Student: Which surface of the target, an HTH hxlR-type domain-containing protein, does this minibinder cover?

Tutor: A patch made of two helical stretches, a pair of strands and the adjoining loops. All the structures and outcomes we discuss are computed, and none is an assay result.

Student: The target sequence is MARARASAPSDRFCPVLDAIGVLQGKWTMQIVHALMDGPMGFNELARAIGGCNPSTLAQRLETLVGLDLLARRVEASSPPRTLYSLTAAGAALQPVVAAIDDWGRRHLRRERVQAVRRAATRARESRTGR

The 64-residue binder starts as MSEDEREARILLGKARRLYEEIKKKDPEKAKRFARFAKKMLEFEKSPLEAARTLYAMAKSLFAQ

The two are predicted to dock like this:
């Protein structure tokens, strides 16, 4: 039985949408940005990013390794230490991360962003009866 | 010299040339690349993979 989606109207995927899907992952850009200074262990990354749930960070790192955007190595030490670094594909994201950072620095006002975030949080809590 | 060693040497040469151009335009960016390169060479045991990664980073920084 043939799969209809495999022979669907478009054989092309949309690279922009796929890339957005990857970059939308929580902490993805922050991880890439932090690793521009070289390989880091998990605790170093958590500290560099700040405010991230450890299990969420671990899941994100595993996803990025699976996408070949990061490499993972275990250093022989006592105790053994896992390091993460950018691959060539991950390093190629640097101009994208830099452009987003530059645009944000130029065009977003921190107080307005925080006000919008607070309003969104209050709306979500109102829906859950809080 | 193996094929991988030849390719790695070519890529490192390209990365070095980009590094020199970056250094002329933005010394702080060049310092960041140098720190990355030092740590990457300690991290990645495959000379070819290290060279590929360094060249990719240099290209990325140069394009800005």
């Amino acid at each position: 039985m043939a799969r209809a989606r495999a022979s669907a109207p478009s054989d092309r995927f949309c690279p922009v949408l796929d890339a957005i899907g990857v970059l939308q992952g929580k902490w993805t850009m922050q991880i890439v940005h932090a690793l521009m200074d070289g390989p880091m262990g998990f605790n170093e990354l958590a500290r560099a990013i700040g405010g991230c749930n450890p299990s969420t960070l671990a899941q994100r790192l595993e996803t990025l390794v699976g996408l070949d955007l990061l490499a993972r190595r275990v250093e022989a030490s006592s105790p053994p230490r896992t390091l993460y670094s950018l691959t060539a594909a991950g390093a190629a994201l640097q101009p994208v991360v830099a452009a987003i950072d530059d645009w944000g620095r130029r065009h977003l006002r921190r107080e307005r962003v925080q006000a919008v975030r607070r309003a969104a949080t209050r709306a979500r809590e109102s829906r859950t009866g809080r | 010299m193996s094929e991988d060693e030849r390719e790695a040497r070519i890529l490192l040469g390209k990365a070095r040339r980009l590094y020199e151009e970056i250094k002329k335009k933005d010394p702080e960016k060049a310092k960041r690349f140098a720190r990355f390169a030092k740590k990457m060479l300690e991290f990645e045991k495959s000379p070819l993979e290290a060279a590929r990664t360094l060249y990719a980073m240099a290209k990325s920084l140069f394009a800005q």

The first candidate changes the binder's Phe36 to Lys, Phe43 to Tyr and Ala56 to Gly. What happens?

Tutor: Phe36 rests on the target's Met36 and Gly38, Phe43 on its Pro39 and strands, and Ala56 on its Ala88. The trio is predicted to impair binding severely, leaving no reliable pose. Burying a charge or loosening a helix with glycine could be responsible.

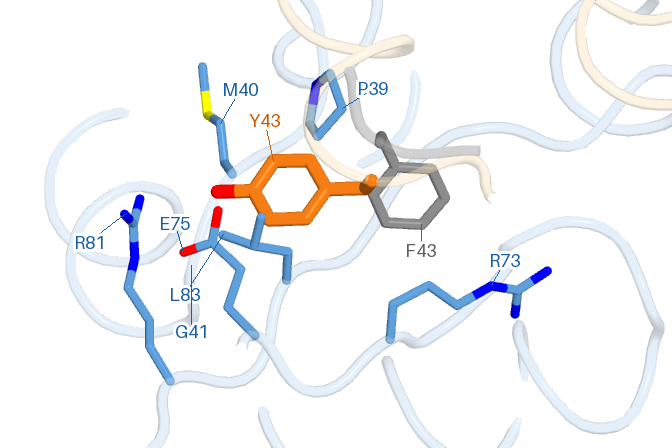
Phe43 to Tyr, overlaid on the earlier pose near target Pro39, Arg73 and Leu83, with the old side chain gray, the new one orange and target residues blue. Here and below, any dashes link polar atoms that lie close in one sampled model; the discussion ignores those that don't recur across predictions.

Student: What about Arg32 to Lys, Met40 to Gly and Met57 to Val?

Tutor: Arg32 touches the target's Met36 and pairs with its Asp37, Met40 grazes its Pro39, Ser85 and Leu86, and Met57 lies against its Met36 and Ala91. These mutations are predicted to impair binding, and the placement becomes uncertain. Glycine and valine both offer less reach and suit helices less than methionine.

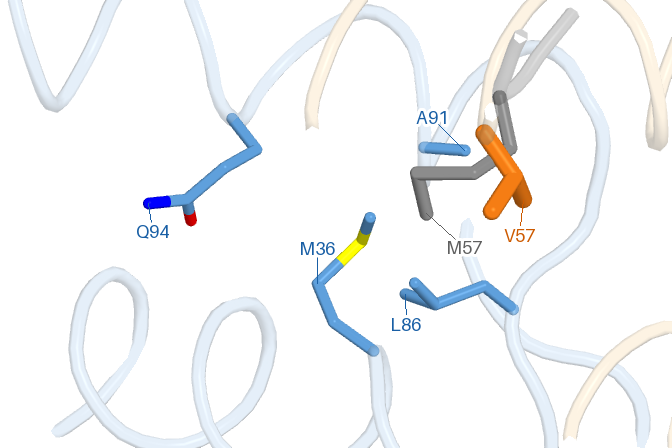
Met57 to Val beside target Met36, Ala91 and Gln94.

Student: And Phe36 to Leu, Glu44 to Lys and Thr53 to Ile?

Tutor: Phe36 covers the target's Met36 and Gly38, Glu44 forms a salt bridge with its Arg73, and Thr53 hydrogen-bonds to its Ala88 backbone. This set is predicted to impair binding, with no dependable pose. Lysine may repel Arg73, and isoleucine lacks threonine's hydroxyl.

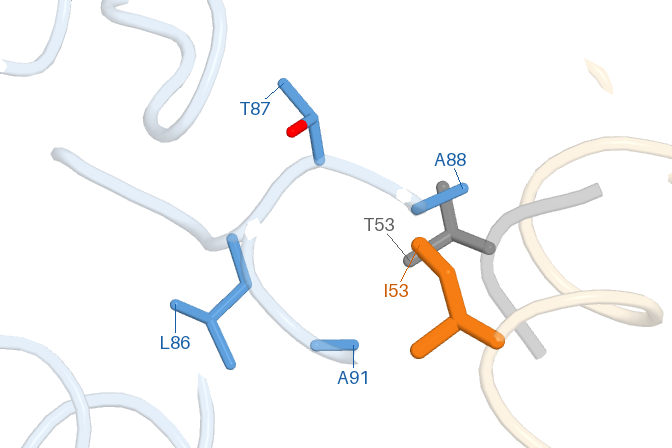
Thr53 to Ile near target Thr87 and Ala88.

Student: How do Lys39 to Asn and Phe43 to Tyr fare?

Tutor: Lys39 lies along the target's Gly38 and Pro39, while Phe43 spans its Pro39, Ala71, Arg73, Leu83 and Ser85. Together they are predicted to impair binding. No convincing complex emerges, so I can only suspect asparagine's shorter reach or tyrosine's added hydroxyl.

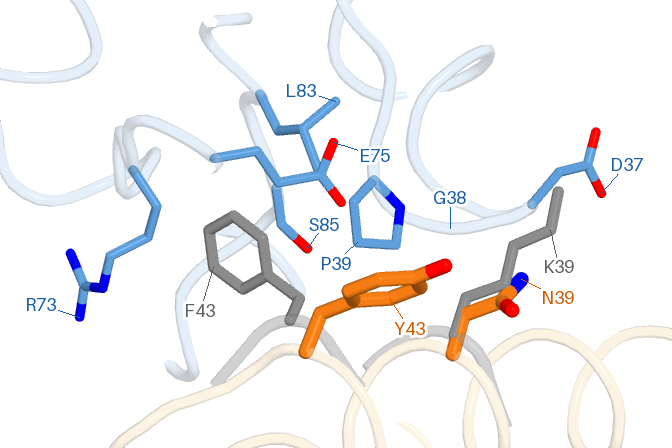
Phe43 to Tyr and Lys39 to Asn, overlaid on the earlier pose near target Gly38, Pro39 and Arg73.

Student: Suppose we change Lys45 to Trp and Ala56 to Gln?

Tutor: Lys45, in a binder loop, has no lasting contact, and Ala56 touches the target's Ala88. The pair is predicted to improve binding and becomes the incumbent. Trp45 settles against the target's Pro39, Ala71, Arg73 and Ser85, as Phe43 shifts toward its Glu75. Gln56 extends across the target's Ala88, Ala91 and Ala92. Both plausibly bury more surface, though their shares cannot be separated.

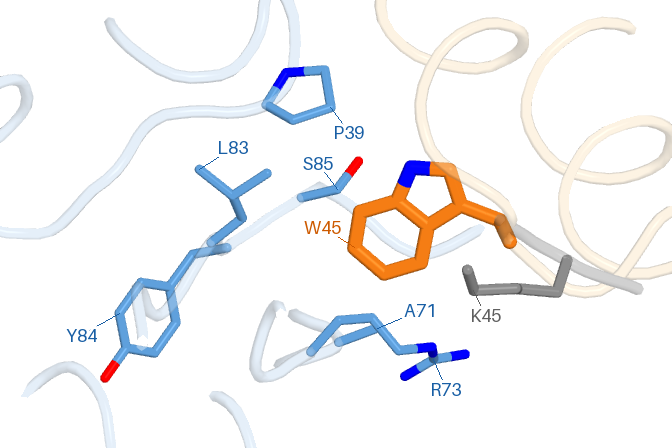
Lys45 to Trp among target Pro39, Ala71, Arg73 and Ser85.

Student: What does Arg32 to Leu do alone?

Tutor: Arg32 makes a salt bridge to the target's Asp37. Replacing it is predicted to leave binding about the same, so the incumbent stays. Leucine only brushes the target's Met36, which suggests that the bridge contributes little.

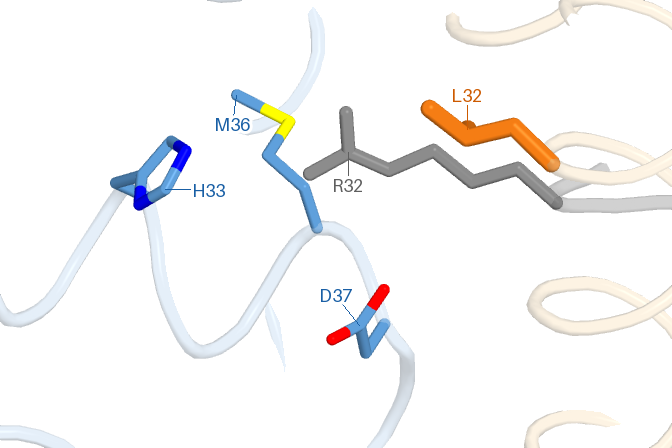
Arg32 to Leu near target Met36 and Asp37.

Student: And Lys39 to Glu with Phe43 to Tyr?

Tutor: Lys39 lies on the target's Gly38 and Pro39, hydrogen-bonding to the proline's backbone, and Phe43 meets its Glu75 and Leu83. The combination is predicted to impair binding sharply, with no trustworthy pose. Glutamate cannot donate a side-chain hydrogen bond and brings negative charge near the target's Asp37, but tyrosine may share the blame.

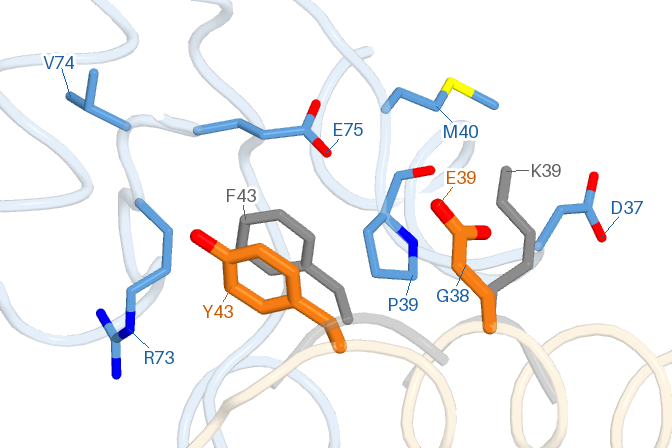
Lys39 to Glu and Phe43 to Tyr, overlaid on the earlier pose near target Asp37, Pro39 and Glu75.

Student: What comes of Phe43 to Met and Leu61 to Ala?

Tutor: Phe43 touches the target's Glu75 and Leu83, and Leu61 its Gln94. This candidate is predicted to impair binding. Met43 reaches the target's Pro39 and Leu83, but Ala61 scarcely meets Gln94, and the binder's Gln64 loses its hydrogen bond there. Thinner coverage of Gln94 may be the cost.

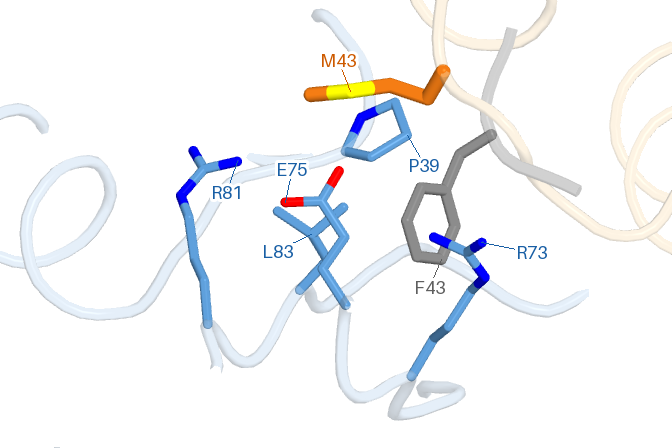
Phe43 to Met near target Pro39, Glu75 and Leu83.

Student: Consider Phe36 to Leu, Lys39 to Tyr and Met57 to Leu.

Tutor: Phe36 and Lys39 together cover the target's Met36 through Pro39, and Met57 contacts its Met36, Ala91 and Gln94. The mutations are predicted to impair binding greatly, and no credible pose remains. All are capable of nonpolar packing, so shape may matter here, as may lysine's hydrogen bond.

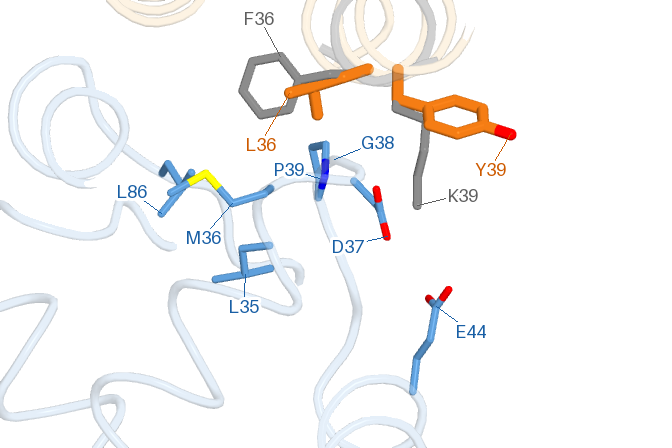
Lys39 to Tyr and Phe36 to Leu, overlaid on the earlier pose near target Met36, Gly38 and Pro39.

Student: What about just Thr53 to Trp?

Tutor: Thr53 sits against the target's Thr87 and hydrogen-bonds to its Ala88 backbone. This mutation alone is predicted to impair binding severely. The pose becomes unreliable, probably because a bulky ring with no hydroxyl cannot fit so close to the backbone.

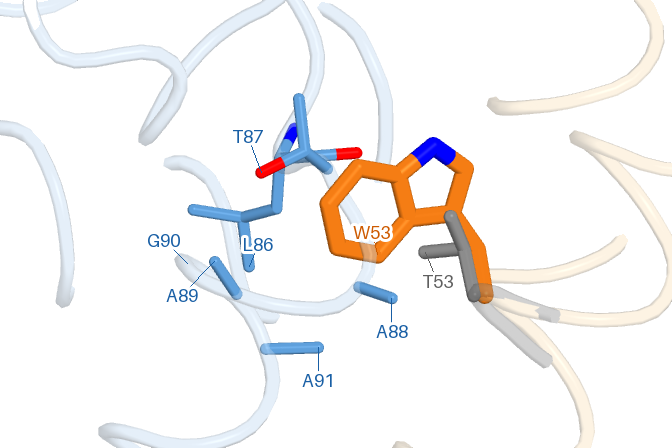
Thr53 to Trp, overlaid on the earlier pose near target Leu86, Thr87 and Ala88.

Student: And Phe36 to Tyr, Gln56 to Ser and Gln64 to Ala?

Tutor: Phe36 covers the target's Met36, Asp37 and Gly38, Gln56 its helical alanines, and Gln64 hydrogen-bonds to its Gln94. They are predicted to impair binding heavily, leaving the placement uncertain. A buried hydroxyl, reduced packing or the missing hydrogen bond could each contribute.

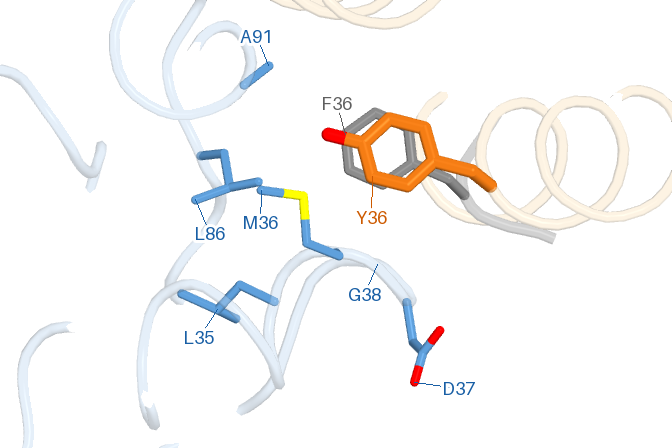
Phe36 to Tyr near target Leu35, Met36 and Gly38.

Student: How does Glu49 to Leu do?

Tutor: Glu49 has no persistent target contact. Leucine is predicted to improve binding, giving a new incumbent. It nestles against the target's Ala71 and Thr87, whose methyl groups likely suit a nonpolar neighbor better than a charge. The binder's Glu44 also regains its bridge to target Arg73, while Arg32 loses its bridge to target Asp37.

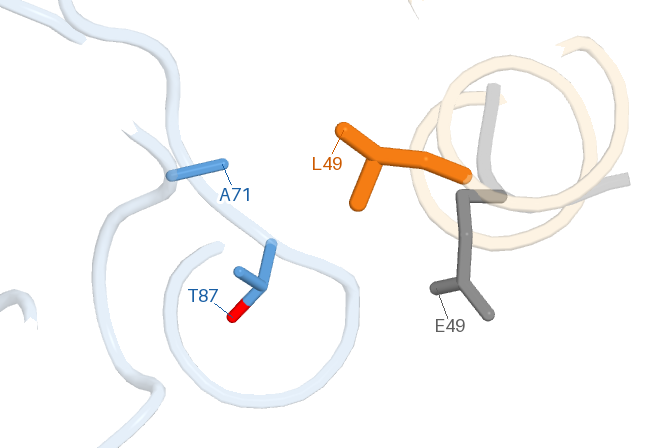
Glu49 to Leu beside target Ala71 and Thr87.

Student: What of Lys39 to Asp and Gln56 to Glu?

Tutor: Lys39 hydrogen-bonds to the target's Pro39 backbone, and Gln56 lies over its Ala88, Ala91 and Ala92. The two acids are predicted to impair binding drastically, with no secure pose. Neither a backbone carbonyl nor alanines would readily compensate a negative charge.

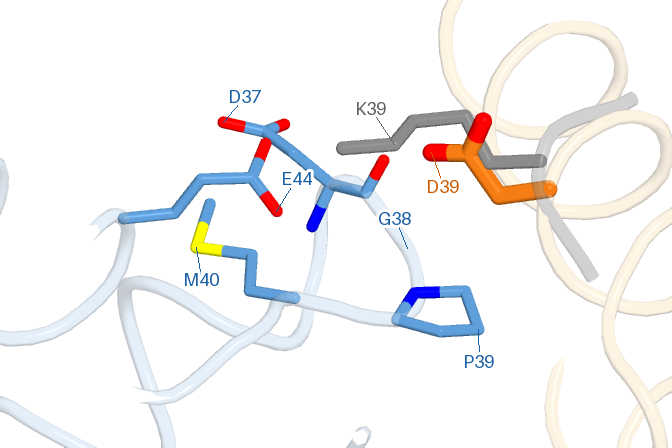
Lys39 to Asp, overlaid on the earlier pose near target Asp37, Gly38 and Pro39.

Student: And Arg35 to Ala, Met40 to Tyr and Trp45 to Glu?

Tutor: Arg35 pairs with the target's Asp37, Met40 touches its Pro39 and Ser85, and Trp45 now spreads over its Pro39 and both strands. These changes are predicted to impair binding greatly. Ala35 loses contact, Tyr40 keeps only Ser85, and Glu45 meets only target Arg73, forming a salt bridge. That bridge seems a poor trade for broad packing, though the other mutations may also hurt.

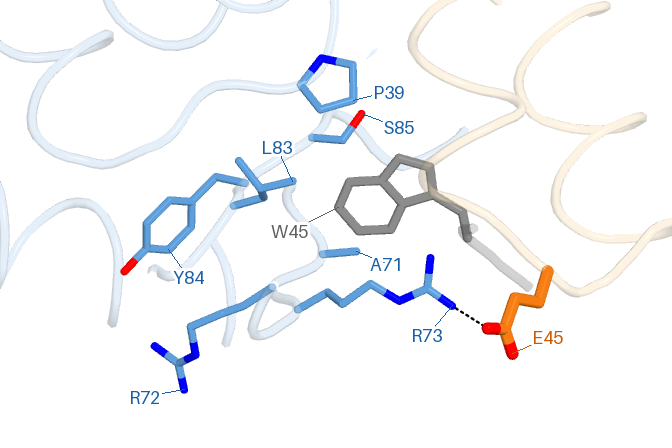
Trp45 to Glu among target Pro39, Ala71, Arg73 and Ser85.

Student: What happens with Arg35 to Lys, Phe43 to Met and Leu61 to Phe?

Tutor: Arg35 bridges to the target's Asp37, Phe43 touches its Glu75 and Leu83, and Leu61 its Gln94. This candidate is predicted to improve binding and takes over as the incumbent. Lys35 hardly reaches Asp37, and Phe61 rests on Gln94. Met43 contacts the target's Pro39 and Leu83, with a backbone hydrogen bond to its Arg73. Methionine also appeared in the weaker Ala61 candidate, so bulk at 61 may matter, but no mutation is isolated.

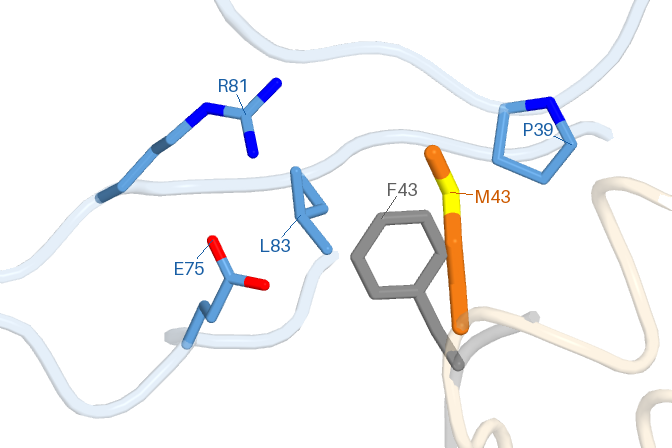
Phe43 to Met near target Pro39, Glu75 and Leu83.

Student: And Glu7 to Leu, Lys39 to Arg and Gln64 to Ser?

Tutor: Glu7 has no steady contact, Lys39 hydrogen-bonds to the target's Pro39 backbone, and Gln64 to its Gln94. The set is predicted to impair binding severely, and no reliable pose is found. Arginine keeps the charge but may be too broad, and serine may be too short.

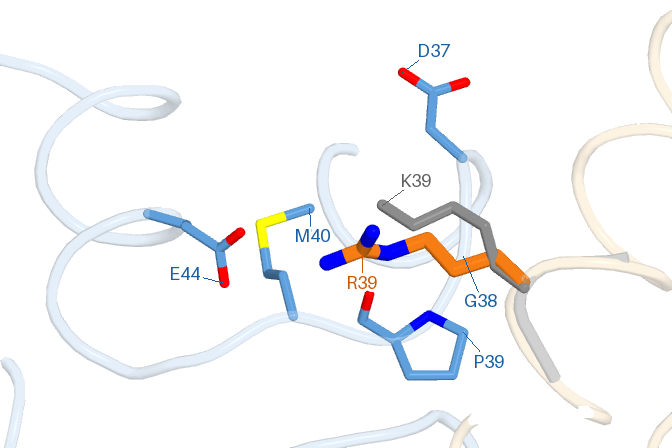
Lys39 to Arg, overlaid on the earlier pose near target Asp37, Gly38 and Pro39.

Student: Which design is best overall?

Tutor: The incumbent carrying Lys35, Met43, Trp45, Leu49, Gln56 and Phe61. It is predicted to bind far better than the start, with a confidently modelled interface.

Its sequence is MSEDEREARILLGKARRLYEEIKKKDPEKAKRFAKFAKKMLEMEWSPLLAARTLYQMAKSFFAQ

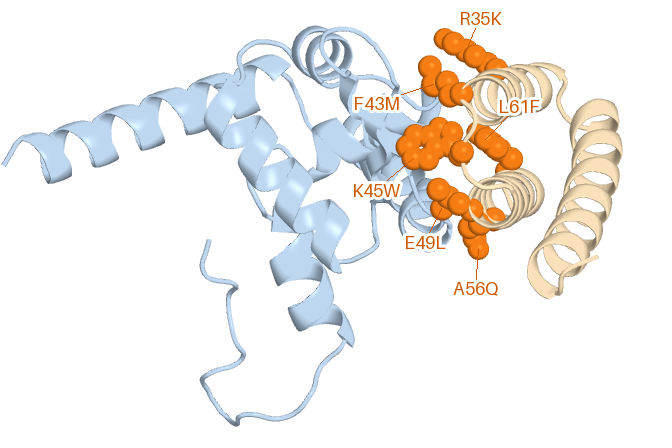
The whole final complex, with the target pale blue, the binder pale orange and side chains that differ from the start as orange spheres.

Student: So what does this target want from a binder?

Tutor: The predictions favor broad, largely nonpolar coverage. That means a large aromatic at binder position 45 over the target's strands, leucine at 49 against its Ala71 and Thr87, and methionines at 40 and 43 around its Pro39. Along the target's helix, they favor neutral glutamine at 56, methionine at 57 and a bulky residue at 61, with Ser60 on target Pro95 and Gln64 hydrogen-bonding to target Gln94.

They also favor keeping the small, hydrogen-bonding Thr53, along with Phe36 and Lys39, although those two are only ever changed alongside other residues. Salt bridges to the target's Asp37 look dispensable. The predictions argue against tryptophan at 53 and, less certainly, against tyrosine at 43, acids at 39, 45 or 56, and glycine in the contacting helices.